The target is a FAS1 domain-containing protein from Verrucomicrobiota.

Target sequence: MMKFFLSLLLVGASLSAKADNIVNVASNAGNFNTLLKAAVESGLANTLSEDGPFTVFAPTDSAFEKLPDEVIISLLKKENKDKLVSILKFHVIAGNYPSDKLPLLPLKTLNGQDVKFKVDDGDIFINGAKVLKANIKASNGIIHVIDGVLTPPKTISEASAKGIIVRGIQMGVPQFNHGNHSACADIYEISLRSLLMLPDAKLSEVNRKLVSKSLLRLSEMDSSTEKAWEARSTFDKLMLSEL

Starting minibinder sequence: NEFREKVDKIKAIVLRLMKELYDDIENSDDDDEEIDEKKYFTLQKVLFYMEKLEKEIDDYDKSQ

A model of the two together, with the target as the first chain:
């Protein structure tokens, strides 16, 4: 499927009698191979070949290389198609937005969630990804090249303090019970560190201090079993408080 | 074993992402809003790797 679509798109660009659409422009540029493969697999390539207008924030192949190969391979698996579709739609806005028309207010993407724009010292950032080249015109829209893959906030909206803790416990307890105490400790440490990444509105200062203290105690421990129990005790305290 | 190696790799990636964020925050003149944006972006990546780790755990448990 993907190979046939990519081959046909390249041949289609050669056979097209009309101005190049977003898919053709990205194909001809030669540095969006991962994005195009994903767009074909998700079915988004068909959508982006329609009349539009669309504004596409296109990660380069180099932007995808910042992700481990296993992440990219996982996203392209059939079982992850819905997640792939959601991620790719997060890179597309209906409408024609040249870089000087990008609003300061969030814009809704095709996946239904908002992206935020920031200008810092003349550079444009989209949810923290830097625009490398703006205003690449296509017949049905505009492409802005970005240096990172945009991740939908829906994944992060599930990342409440309770959500992080519950997932960490669900992942770790079977490992601990199966004798993999070091795996459990590692899962719990990652969960503790994730909690510190939450904004102040999602984790109180009191609870943030509990997490920081727990991480300090973990750093002073040698035993994976002790680390797992320490982190779990902290999770239990957090779950009892006003999360 | 192979499962342990996968857990170690994901942990190393997460720790590297967090270290890079911390170093960037320390070496910049960012205000609180900019810091929160950088934390938010890093958390997106970390949660993606946690989801990957959860799948690896599920696959391992099924193979046992």
């Amino acid at each position: 499927m993907m190979k046939f679509f990519l081959s046909l798109l390249l041949v289609g660009a050669s056979l097209s009698a009309k101005a190049d659409n977003i898919v053709n422009v990205a194909s001809n540029a030669g540095n969006f191979n991962t994005l195009l493969k994903a767009a074909v697999e998700s079915g988004l390539a068909n959508t982006l070949s329609e009349d539009g207008p669309f504004t596409v924030f296109a990660p380069t192949d180099s932007a995808f290389e910042k992700l481990p190969d296993e992440v990219i391979i996982s996203l392209l698996k059939k079982e992850n198609k819905d997640k792939l579709v959601s991620i790719l739609k997060f890179h597309v806005i209906a409408g024609n937005y040249p870089s000087d028309k990008l609003p300061l207010l969030p814009l809704k993407t095709l996946n239904g969630q908002d992206v935020k724009f920031k200008v810092d010292d003349g550079d444009i950032f989209i949810n923290g990804a830097k625009v490398l080249k703006a205003n690449i015109k296509a017949s049905n829209g505009i492409i802005h090249v970005i240096d990172g893959v945009l991740t939908p906030p829906k994944t992060i909206s599930e990342a409440s303090a309770k959500g992080i803790i519950v997932r960490g416990i669900q992942m770790g307890v079977p490992q601990f019970n199966h004798g993999n105490h070091s795996a459990c400790a590692d899962i719990y440490e990652i969960s503790l560190r994730s909690l510190l990444m939450l904004p102040d509105a999602k984790l109180s200062e009191v609870n943030r201090k509990l997490v920081s203290k727990s991480l300090l105690r973990l750093s002073e421990m040698d035993s994976s079993t002790e680390k797992a129990w320490e982190a779990r005790s902290t999770f239990d305290k957090l779950m009892l408080s006003e999360l | 074993n192979e499962f342990r190696e996968k857990v170690d790799k994901i942990k190393a990636i997460v720790l590297r992402l967090m270290k890079e964020l911390y170093d960037d925050i320390e070496n910049s003149d960012d205000d609180d809003e900019e810091i929160d944006e950088k934390k938010y972006f890093t958390l997106q990546k970390v949660l993606f790797y946690m989801e990957k780790l959860e799948k690896e755990i599920d696959d391992y448990d099924k193979s046992q």

All structures and binding outcomes described here are computed predictions, and none has been measured.

What does Y40S, in the binder's second helix, do to binding?

Result: Predicted affinity increases. The tyrosine rests against target I156, whereas serine only grazes target M197 and P199. Nearby, binder K39 gains a salt bridge to target D200, although binder D36 also approaches that like charge. Removing the bulky ring may let the helix settle differently. This candidate becomes the parent.

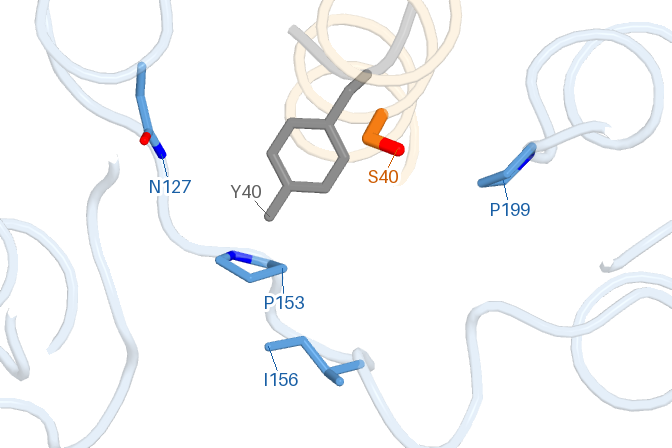
Y40S with target N127, P153, I156 and P199; close-ups show the old side chain in gray, the new one in orange and target residues in blue. Throughout, dashed lines are the polar contacts of just the one model drawn; the discussion ignores those that don't recur across predictions.

How does L53Q, farther along that helix, compare with the parent?

Result: The candidate is expected to be a much weaker binder. Leucine lies against target M171, which glutamine hardly reaches. A polar amide is probably a poor partner for that hydrophobic side chain. The links from binder K39 to target D200 and binder D61 to target Q175 also disappear. L53 stays.

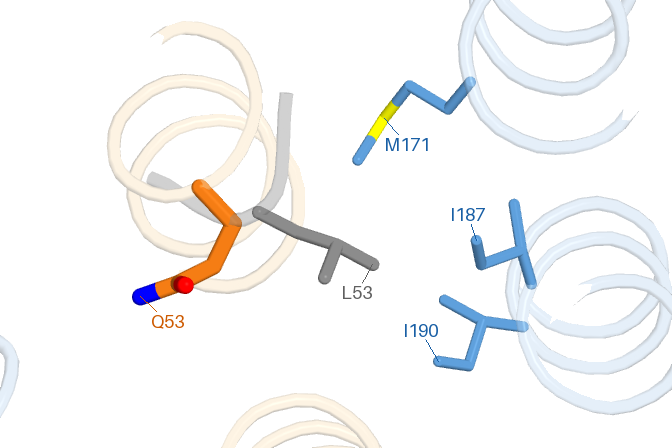
L53Q with target M171, I187 and I190.

What happens when K11R in the first helix is paired with F41E in the second?

Result: Together they are predicted to impair binding, and neither is kept. Arginine retains lysine's salt bridges to target D186 and E189, and position 41 has no lasting contact either way. Binder K39 loses its bridge to target D200, while binder Q44 gains a hydrogen bond to the backbone of target K154. These contacts do not reveal which replacement is responsible.

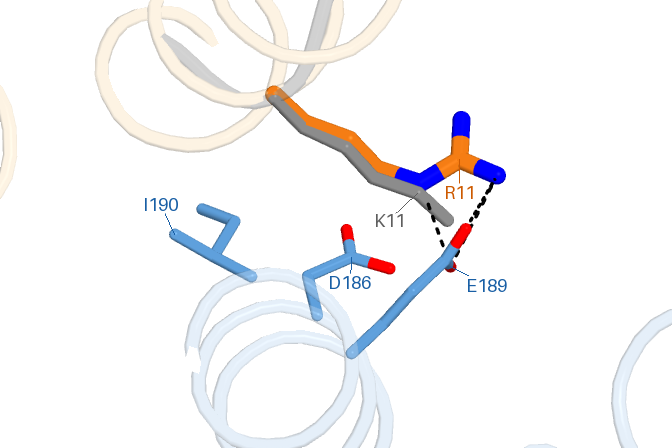
K11R with target D186, E189 and I190, the old binder overlaid on the new pose.

What is the effect of an aromatic ring at binder position 53, through L53F?

Result: Predicted affinity decreases, so the parent stands. Phenylalanine keeps the contact with target M171 and also reaches target I187, but binder I57 loses its own contact with I187, and binder K39 loses its salt bridge. The larger ring may crowd its neighbours, suggesting that shape matters here as well as hydrophobicity.

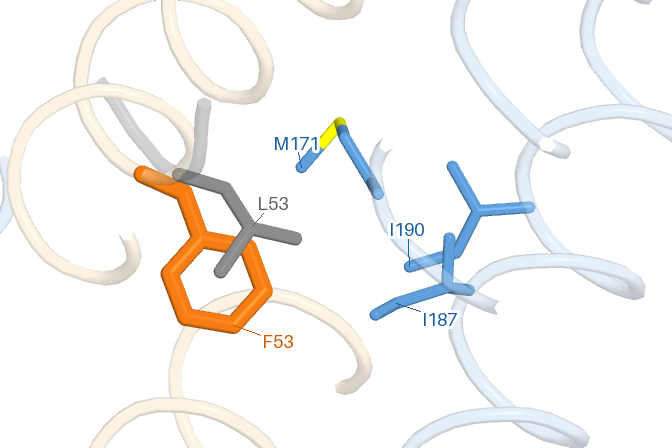
L53F with target M171, I187 and I190.

How do D36W and I57H, toward opposite ends of the second helix, fare together?

Result: Predicted affinity decreases sharply, and both are dropped. In the parent, D36 touches target P199 near target D200, and I57 sits against target Q175 and I187. The candidate cannot be placed reliably on the target, so its contacts are unknown. Either tryptophan's bulk or histidine's polarity could be the cause.

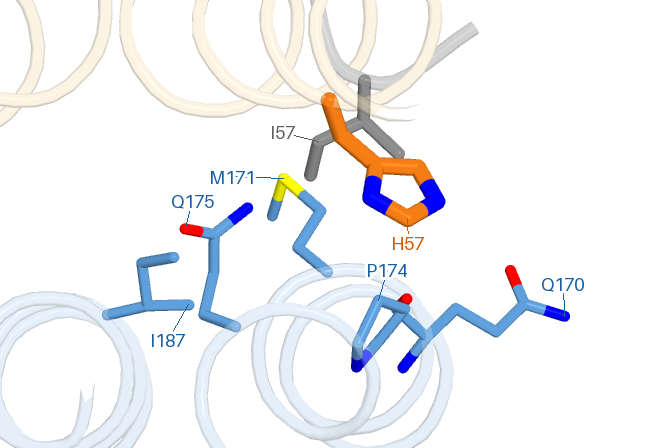
I57H with target Q170, M171, P174, Q175 and I187.

What follows from I10K in the first helix?

Result: This replacement is predicted to impair binding severely, and I10 stays. Isoleucine only brushes target I190, yet with lysine no dependable binding arrangement emerges. So light a contact hardly explains the loss. Isoleucine may instead support the binder's own helix packing, where a charge would be costly.

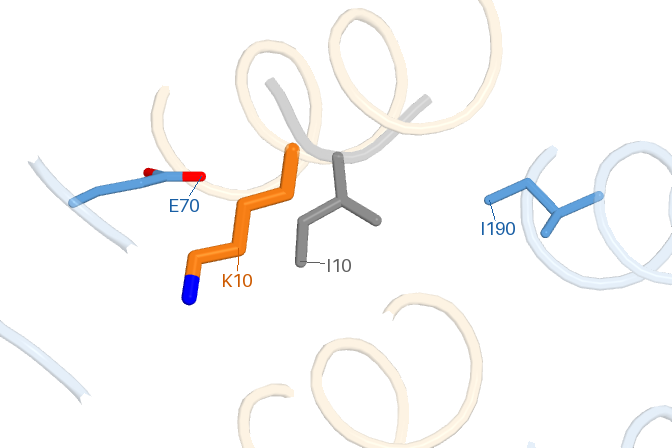
I10K with target E70 and I190, the variant overlaid on the earlier design's pose.

And what about K9N, one position earlier?

Result: Predicted affinity is essentially unchanged. Neither lysine nor asparagine holds a consistent target contact in this comparison, which may explain the tolerance. The parent keeps K9.

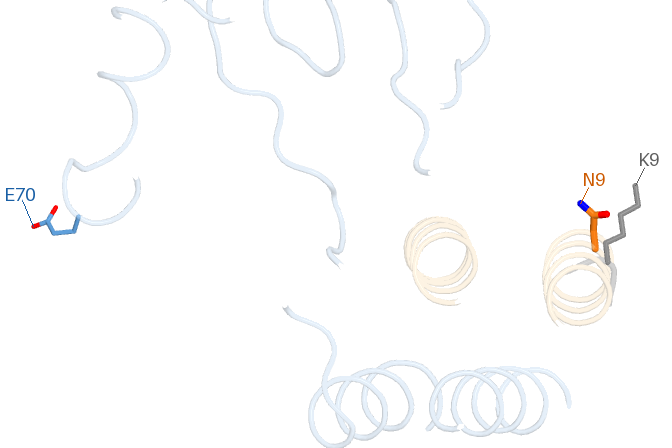
K9N with target E70.

What do R4Q and M18E, both in the first helix, do in combination?

Result: The candidate is expected to be a much stronger binder. R4 has no stable partner on the target, whereas Q4 nestles against target S182 and A183 and hydrogen-bonds to the A183 backbone and to target D186. E18 preserves methionine's contacts with target R193 and M197 and adds a salt bridge to R193. Both appear to supply well-matched polar groups, so neither can take sole credit. Both pass into the new parent.

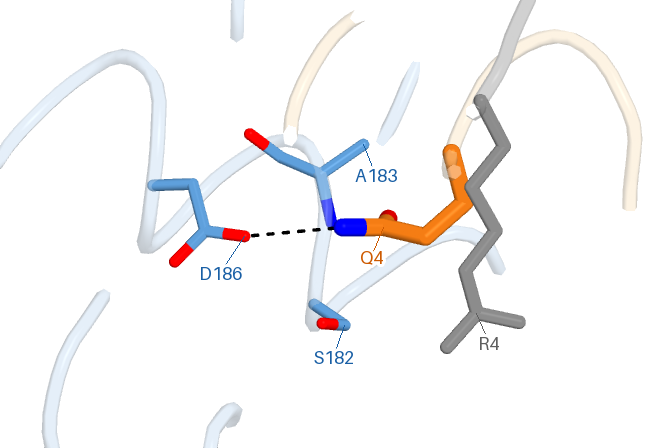
R4Q with target S182, A183 and D186.

Does D32E, early in the second helix, make a difference?

Result: Modelled binding stays about level, and D32 is retained. Aspartate makes no lasting target contact, while the longer glutamate approaches the like charge of target D200. Binder E33 also loses its salt bridge to target K116, apparently at little net cost.

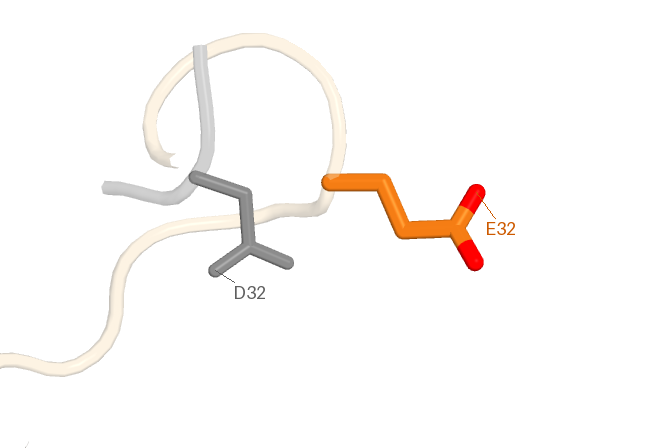
D32E, with no target residue near enough to be drawn.

How does the binder respond to F3I, near its N-terminus?

Result: The replacement is predicted to improve binding and joins the parent. Phenylalanine contacts target Q175 and A183, and isoleucine keeps only Q175. However, binder N1 gains a hydrogen bond to target N180 and binder V7 meets target I187, although binder I57 leaves target M171. The smaller side chain may let this end of the helix seat better.

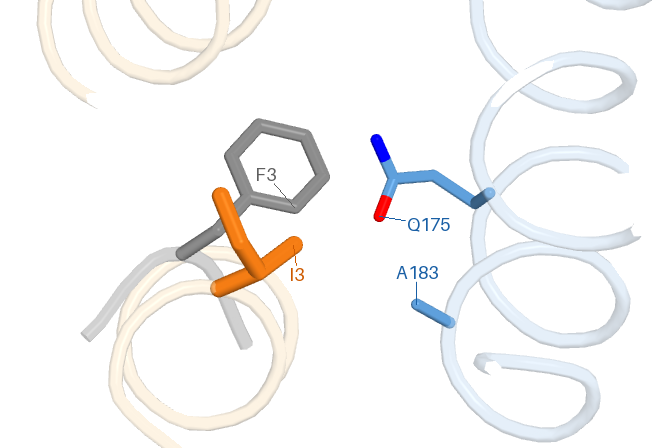
F3I with target Q175 and A183.

What if N1S, at the binder's tip, accompanies I3H?

Result: Expected affinity holds roughly steady, and neither is adopted. Serine gives up asparagine's hydrogen bond to target N180, while histidine stays against target Q175 and adds a hydrogen bond to it. The loss and gain may offset each other.

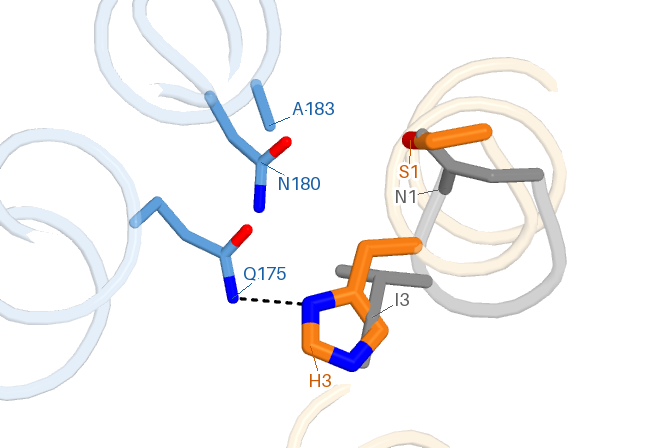
I3H and N1S with target Q175, N180 and A183.

Where does combining F41E with E54Q, both in the second helix, lead?

Result: Little change in binding is predicted, and the parent stands. Position 41 loses the contact with target T151 that it makes in this parent. Q54 still lies against target M171 but, being neutral, lacks glutamate's salt bridge to target R167. Neither lost interaction seems essential.

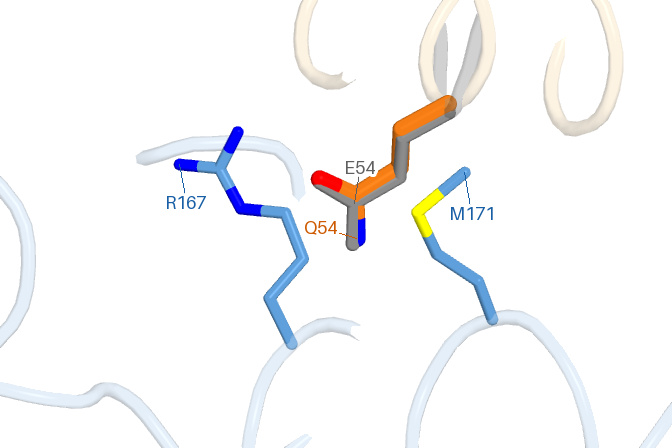
E54Q with target R167 and M171, the old binder overlaid on the new pose.

How do the neighbouring replacements I3S and Q4Y perform?

Result: A weaker binder is expected, so I3 and Q4 stay. Serine only skims target Q175 and N180. Tyrosine touches target S182 but lacks glutamine's hydrogen bonds to target S182, D186 and the A183 backbone. Binder K52 also nears the like charge of target K83. Lost packing and lost hydrogen bonds could both contribute.

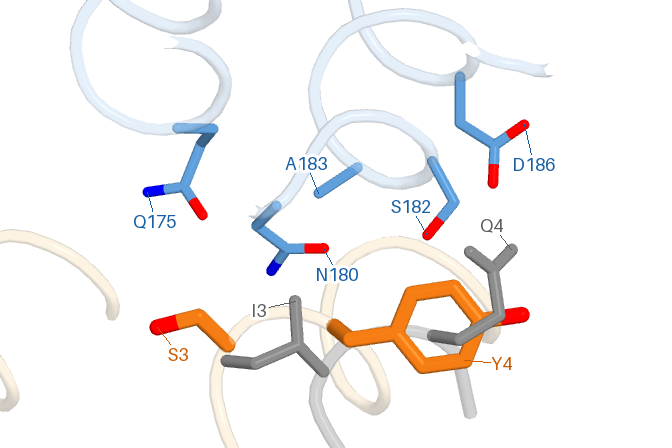
Q4Y and I3S with target Q175, N180, S182, A183 and D186.

Does moving a side-chain branch matter, as in L47I midway along the second helix?

Result: Predicted affinity scarcely moves, and L47 remains. The parent has a backbone hydrogen bond between L47 and target R167, whereas isoleucine makes only glancing contact with target A159. The similar size and hydrophobicity of the isomers may account for the tolerance.

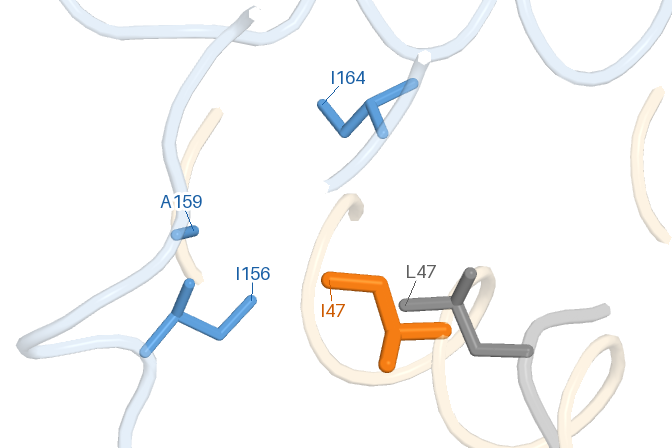
L47I with target I156, A159 and I164.

What does D36H do in the second helix?

Result: The candidate is expected to bind about as well as the parent, which is retained. Histidine keeps the contact with target P199 and removes the negative charge beside target D200, suggesting that this repulsion costs little.

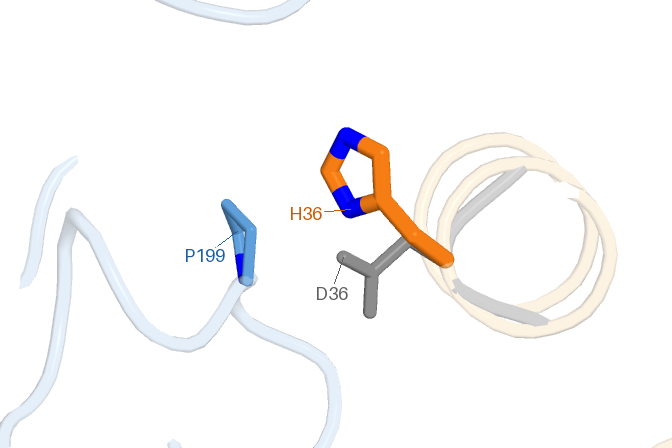
D36H with target P199, the old binder overlaid on the new pose.

The best design overall carries F3I, R4Q, M18E and Y40S. It is predicted to bind much more strongly than the start, and its interface is modelled with confidence.

Final sequence: NEIQEKVDKIKAIVLRLEKELYDDIENSDDDDEEIDEKKSFTLQKVLFYMEKLEKEIDDYDKSQ

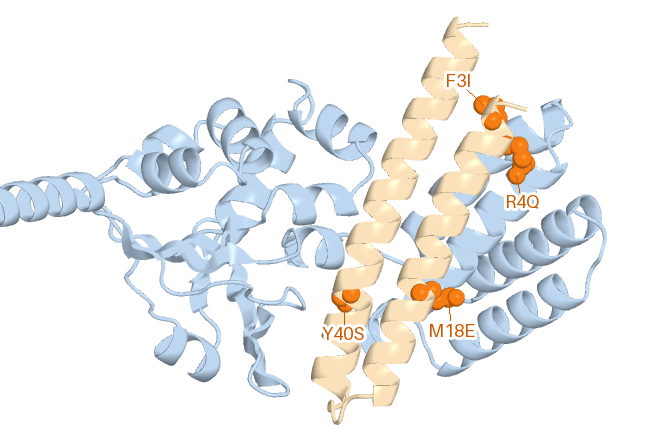
The whole final complex, with the target in pale blue, the binder in pale orange and side chains that differ from the start as orange spheres.

Along the binder's first helix, the predictions favor isoleucine over phenylalanine at position 3, against target Q175, with histidine tolerated alongside N1S. They also favor glutamine at 4, hydrogen-bonding to target S182, A183 and D186, together with glutamate at 18, paired with target R193. Between them, binder K11 bridges to target D186 and E189, while binder V7 and V14 provide nonpolar contact, though these valines are never varied.

On the second helix, the predictions favor a small serine over tyrosine at 40, and leucine at 53 against target M171. Binder L43, V46 and M50, also unvaried, cover a hydrophobic surface that includes target I164, I190 and M197. The acidic residues at binder positions 32, 36 and 54 appear less demanding. The replacements to avoid are glutamine or phenylalanine at 53, lysine at 10, and the pairs D36W with I57H, K11R with F41E, and I3S with Q4Y.